The target was 8-oxo-dGTP diphosphatase from Pseudomonadota.

Target sequence: MCQNSYKLIKLIYSRPILYQSHEIFGSKHIEVAVLVLINHQNRVLLTQRRCDVHLPDYWEFPGGKIESEETPKQALLREIQEELAYQPSQAQAWQKIDYQYPDFSVRLHIFKEHAEQPQVHSNEQQAMQWCAITELSNQQLPPANQGIVDALMQL

Starting nanobody, numbered sequentially along the chain: QVQLQESGGGLVQPGGSLRLSCSASGSVEHISAMGWYRQALGKQRELVANITRNGRTNYIDSVKGRFTISRDNAKNMVYLQMNSLKPEDTAVYFCNAAIYVPYLDEPASQYWGQGTQVTVSS

All structures and changes in binding described here were predicted by a computational model, and none was measured.

## Round 1: H30Y

The change H30Y, in CDR1, was predicted to be helpful and was carried into the reference, the best design so far. Binder His30 had packed against target Tyr99, Tyr101 and Pro102 and hydrogen-bonded to Tyr99. Tyrosine kept the packing without that bond, so a larger ring may have suited this aromatic patch. The pose also shifted, and binder Asp105 lost its salt bridge to target Arg49, which left the source of the gain uncertain.

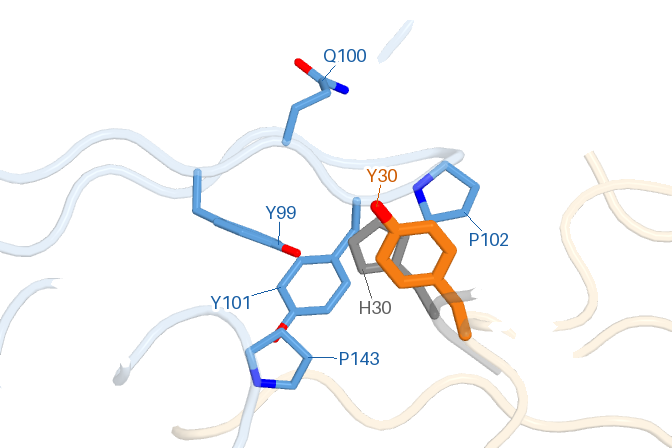
H30Y beside target Tyr99, Tyr101 and Pro102, with the old side chain in gray, the new one in orange and target residues in blue. In every panel, a dashed line is a polar contact in that particular model; the text follows the consensus of the predictions, so the two can differ.

## Round 2: Y111W

Y111W, in CDR3, was predicted to be harmless but brought no gain, and the reference was retained. Binder Tyr111 had hydrogen-bonded to target Asp103, whereas tryptophan lay against target His22 in a shifted pose. Binder Ala108 and Gln110 formed backbone hydrogen bonds with target Phe25 and Glu23, respectively. These new contacts may have made up for the lost bond.

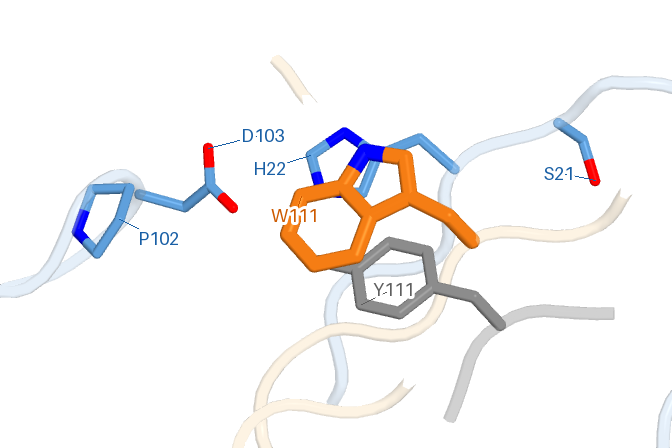
Y111W with target His22, Pro102 and Asp103.

## Round 3: Y30G

With Y30G in CDR1, the modelled interaction became much weaker, and the change was discarded. The glycine variant could not be placed reliably on the target, so its contacts were unknown. Histidine and tyrosine had both laid a ring against target Tyr99, Tyr101 and Pro102, and removing the side chain probably took away an important anchor.

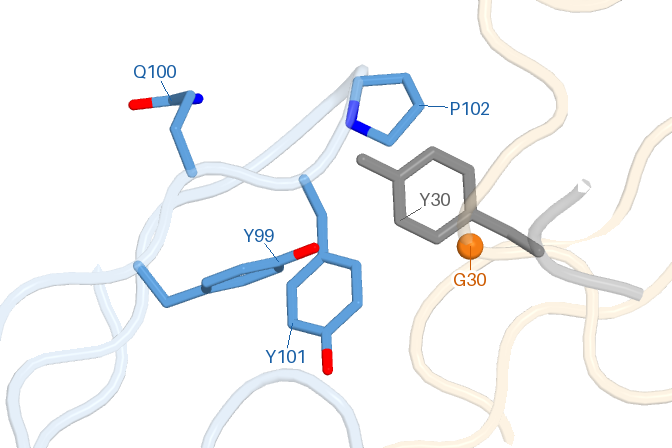
Y30G with target Tyr99, Gln100, Tyr101 and Pro102.

## Round 4: Y100L

Y100L, in CDR3, was expected to hurt binding and was not kept. Binder Tyr100 had rested against target Leu55, Tyr58 and Pro142 while hydrogen-bonding to Glu60. Leucine instead met target Leu8 and His54, and in the altered pose binder Ala33 and Ala98 left that histidine. The site appeared to favor a ring with a polar tip over a purely aliphatic group.

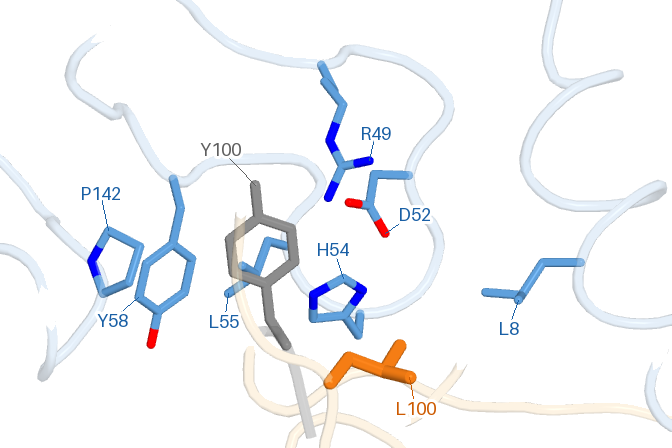
Y100L among target Leu8, His54, Leu55, Tyr58 and Pro142.

## Round 5: A108G

The CDR3 change A108G strengthened the modelled interaction and entered the reference. Binder Ala108 had packed against target Phe104, while glycine made no lasting contact. Binder Leu104 now reached that phenylalanine, binder Tyr100 gained target Pro56, and binder Asn54 hydrogen-bonded to target Asp57. Removing the methyl group may have given the loop the room or backbone freedom to seat its other residues better.

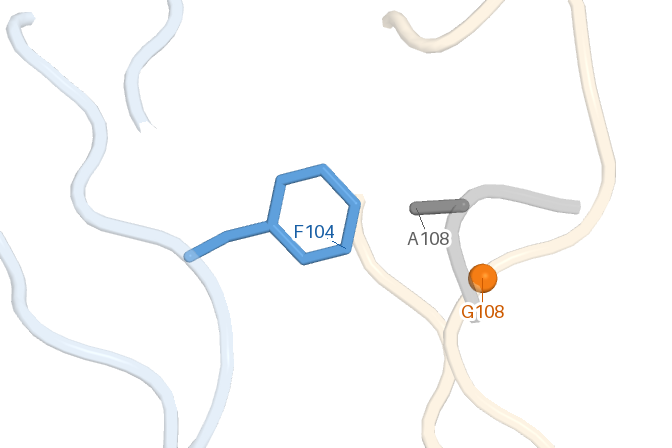
A108G next to target Phe104.

## Round 6: V101I

V101I, in CDR3, left predicted binding about the same, so the reference kept valine. Both side chains packed against target Tyr101 and Phe104, although binder Asn54 lost contact with target Asp57 in the variant. Isoleucine preserves the branched, nonpolar character of valine, and its extra carbon was apparently accommodated without finding a new partner.

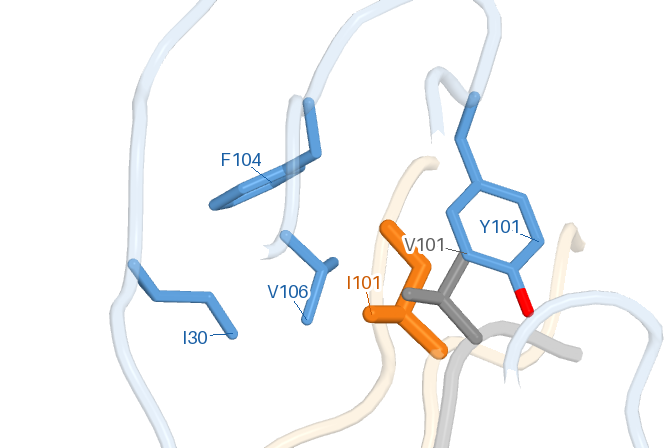
V101I with target Ile30, Tyr101, Phe104 and Val106.

## Round 7: A33V

A33V, in CDR1, was predicted to be harmful and was set aside. Binder Ala33 had sat against target His54, but valine contacted target Pro56 instead, and binder Ala98 also lost the histidine. New contacts from binder Tyr37 to target Tyr13 and from binder Asn54 to target Gln140 did not compensate. The branched side chain may have been too bulky for a close approach to target His54.

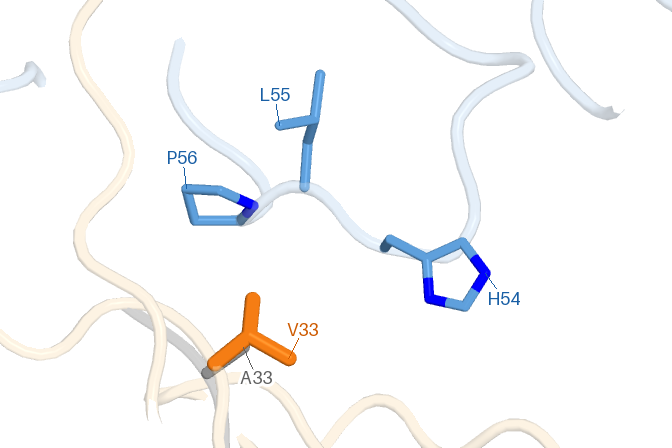
A33V near target His54, Leu55 and Pro56, with the old binder laid onto the new pose.

## Round 8: T52L

The CDR2 change T52L was expected neither to help nor to hurt, and it was not adopted. Binder Thr52 had packed against target Pro56, and leucine extended this contact to target Leu55. Meanwhile, binder Ala33 parted from target His54, and binder Asn54 from target Asp57. The added hydrophobic contact may have been cancelled by these losses along the same target loop.

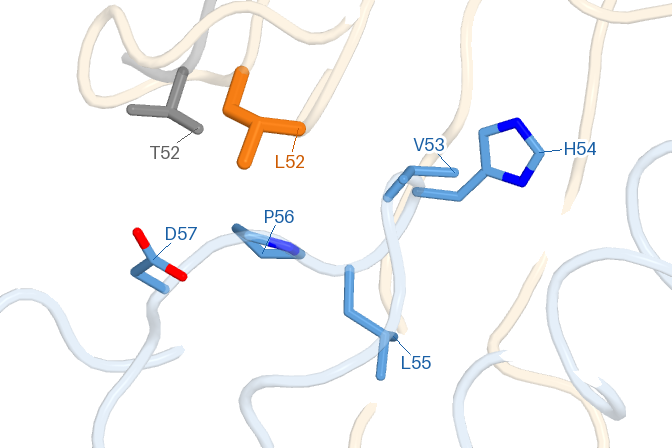
T52L alongside target His54, Leu55, Pro56 and Asp57.

## Round 9: P107I

P107I, in CDR3, was expected to help binding, and this design became the reference. Binder Pro107 had made no persistent contact, whereas isoleucine packed against target His54. The pose moved, and binder Asn54 took up packing on target Pro56 as binder Tyr100 gave it up. The gain could have come from the new nonpolar contact, from releasing the backbone constraint of proline, or from both.

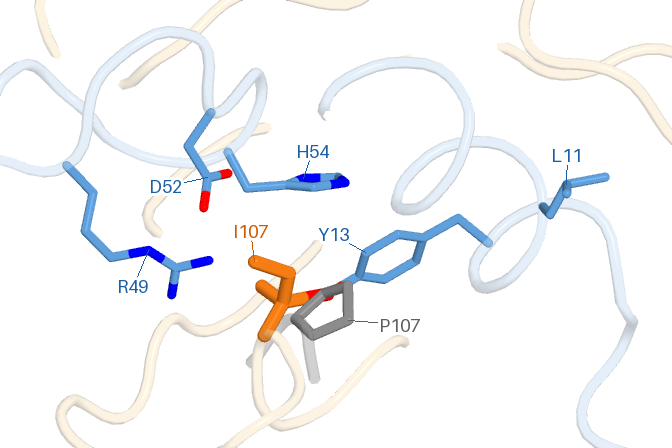
P107I with target Leu11, Tyr13, Arg49, Asp52 and His54.

## Round 10: S32N

S32N, in CDR1, was predicted to be very harmful and was dropped. Like serine, asparagine hydrogen-bonded to the backbone of target His54 and packed against Pro56. However, binder Asn50 lost its packing on target Val53, and binder Thr52 lost target Leu55 and Pro56. Although hydrogen bonds appeared elsewhere, the larger side chain may have pried CDR2 away from this loop.

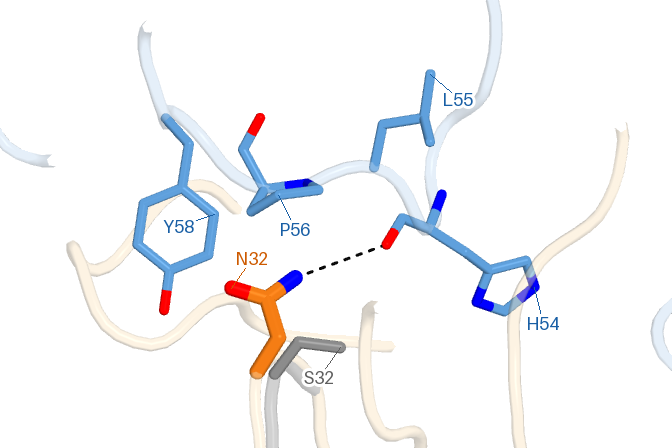
S32N with target His54, Leu55, Pro56 and Tyr58.

## Round 11: N96D

Predicted binding was essentially unchanged by N96D, at the base of CDR3, and the reference stood. Asparagine and aspartate each only grazed target His54. As the pose shifted, binder Glu106 and Ile107 reached target Phe25, and binder Tyr100 exchanged packing on target Pro142 for packing on Glu60. The added charge probably lay too far toward the margin to matter much.

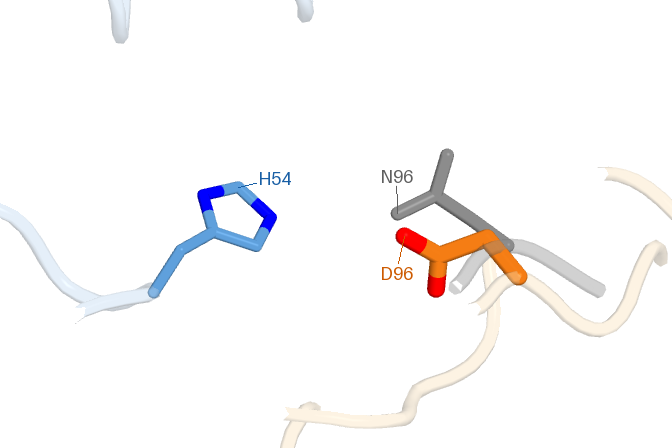
N96D near target His54.

## Round 12: Y111K

The CDR3 change Y111K greatly weakened the modelled interaction and was rejected. Binder Tyr111 had hydrogen-bonded to target Asp103, and although lysine could in principle pair with that acid, no dependable pose emerged. Because tryptophan had been tolerated without the bond, the aromatic ring seemed the more important feature, perhaps as a support for the CDR3 conformation.

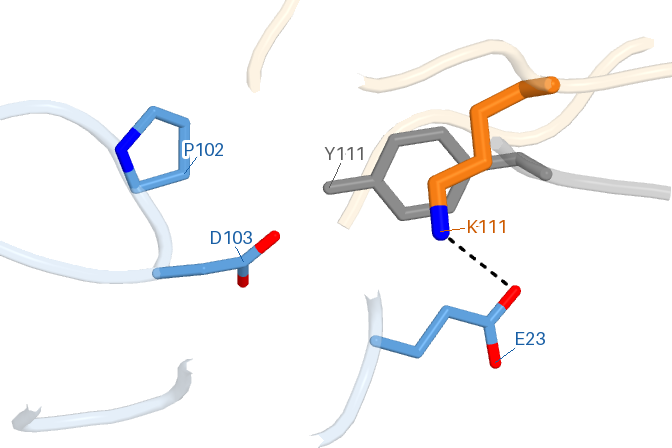
Y111K with target Glu23, Pro102 and Asp103.

## Round 13: G108S

G108S, in CDR3, was expected to hurt, and glycine stayed in the reference. Binder Gly108 had only brushed target Phe104. Serine packed against it, but binder Val101 lost that ring, and contacts from binder Thr52 to target Leu55 and binder Asn54 to target Pro56 disappeared. As with alanine, even a small side chain here seemed to interfere with better contacts elsewhere.

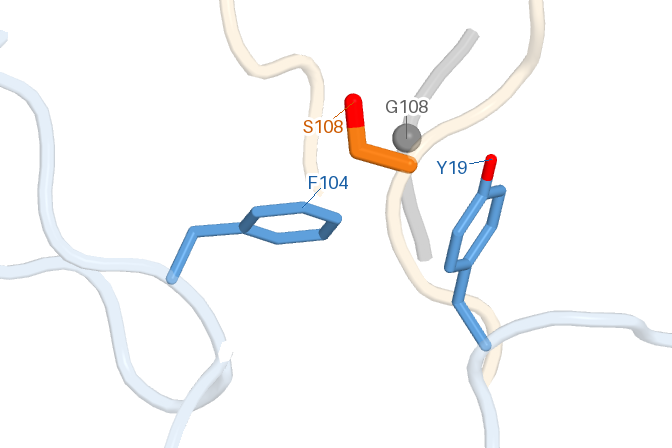
G108S with target Tyr19 and Phe104.

## Round 14: Q110E

Q110E, in CDR3, was predicted to be harmless, with no advantage over the reference, which was kept. Binder Gln110 had made only glancing contact with target Ile12, while glutamate formed a salt bridge with target Arg15 in a shifted pose. The energetic cost of stripping water from the charged groups may have offset the benefit of pairing them.

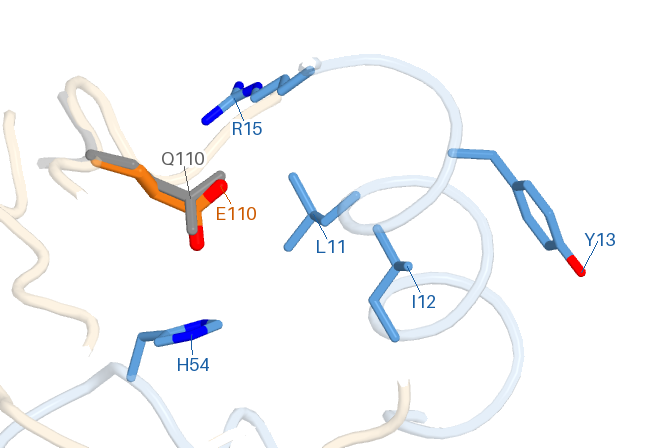
Q110E near target Ile12, Tyr13 and Arg15.

## Round 15: G108F

After G108F in CDR3, the modelled interaction was far weaker, and the change was not carried forward. Where glycine had skimmed target Phe104, the new ring packed against target Ile12 and the pose changed. Binder Ser32 lost its backbone hydrogen bond to target His54, and binder Asn50 and Thr52 lost packing on target Val53 and Leu55, respectively. Together with alanine and serine, this suggested that the position was best left without a side chain.

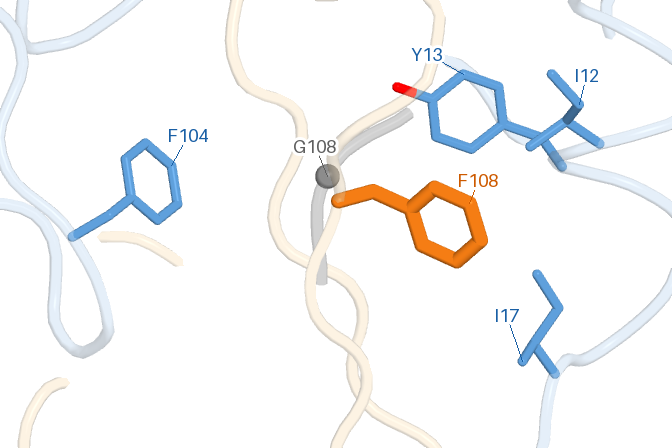
G108F among target Ile12, Tyr13, Ile17 and Phe104.

## Round 16: R56Y

The CDR2 change R56Y was predicted to be harmful, leaving the reference as it was. Binder Arg56 had formed a salt bridge with target Asp57 and hydrogen bonds to the backbone of target Asp52 and Leu55. Tyrosine scarcely reached Asp57, and in the shifted pose binder Ser32, Ala33 and Asn50 also lost contacts with that loop. A neutral ring apparently could not replace the charge and multiple hydrogen-bond donors of arginine.

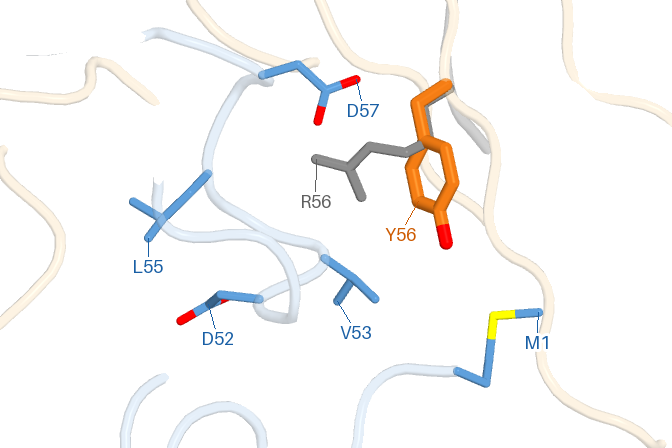
R56Y with target Asp52, Val53, Leu55 and Asp57.

## Round 17: V101W

V101W, in CDR3, was expected to hurt binding severely and was discarded. Binder Val101 had packed against target Tyr101 and Phe104, but tryptophan retained only the latter. Binder Thr52 also lost target Leu55, and binder Asn54 lost both its hydrogen bond and its packing with target Pro56. Since isoleucine had been accepted, the site probably had room for a modest aliphatic group but not an indole.

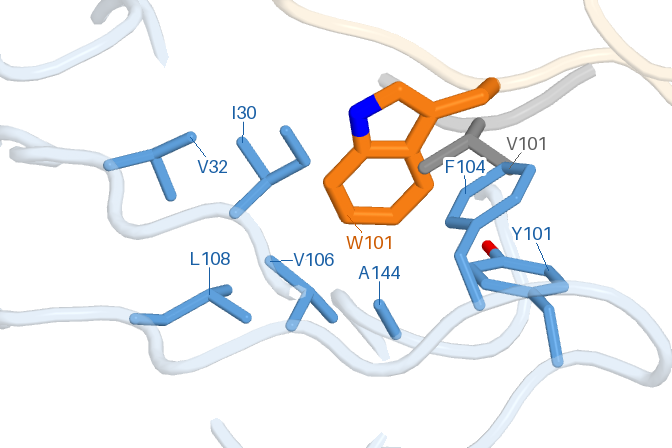
V101W among target Ile30, Val32, Tyr101, Phe104 and Val106.

## Round 18: S32I

The modelled interaction weakened sharply with S32I, in CDR1, and serine was retained. No trustworthy pose was obtained for the variant. Isoleucine could not supply the side-chain hydrogen bond that serine made to the backbone of target His54, and it added bulk beside target Pro56. Asparagine had kept the bond and still fared badly, so small size was probably the main requirement.

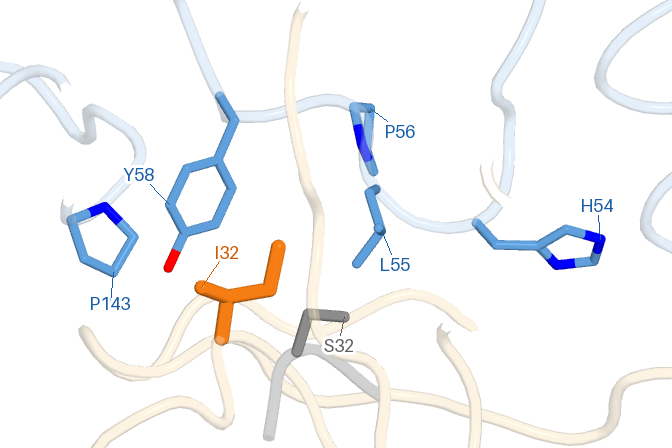
S32I with target His54, Leu55, Pro56 and Tyr58.

## Final design and target preferences

The best design was the reference from round 9, carrying H30Y, P107I and A108G. It was predicted to bind much more strongly than the starting nanobody, with moderate confidence in the modelled interface.

Final sequence: QVQLQESGGGLVQPGGSLRLSCSASGSVEYISAMGWYRQALGKQRELVANITRNGRTNYIDSVKGRFTISRDNAKNMVYLQMNSLKPEDTAVYFCNAAIYVPYLDEIGSQYWGQGTQVTVSS

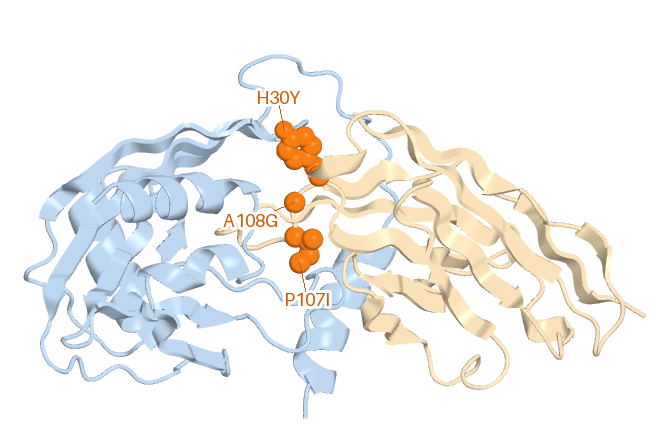
The whole final complex, with the target in pale blue, the binder in pale orange and the side chains that differ from the start as orange spheres.

On the target surface formed by Tyr99, Tyr101, Pro102 and Phe104, the predictions favored a ring at binder position 30, preferably tyrosine, and valine or isoleucine at binder position 101. Nearby, binder position 111 accepted either aromatic residue tried, and position 108 did best as glycine. Binder Tyr103 packed against target Val32, Val34, Gly63 and Gly64 and hydrogen-bonded to Asn145 and the Phe61 backbone, but its importance was never tested.

Along the target loop from Asp52 to Tyr58, the predictions favored a small serine and alanine at binder positions 32 and 33, arginine at 56 to engage target Asp57 and the backbone, and isoleucine at 107 against target His54. Tyrosine was preferred at binder position 100, where it also reached target Glu60. Binder positions 52, 96 and 110 tolerated the changes tried but gained nothing.

The predictions disfavored added bulk at binder positions 32, 33 and 108, tryptophan at 101, loss of the ring at 30, 100 or 111, and loss of the arginine at 56. A new local contact was often not enough, particularly when it came with a looser hold on the target loop around His54.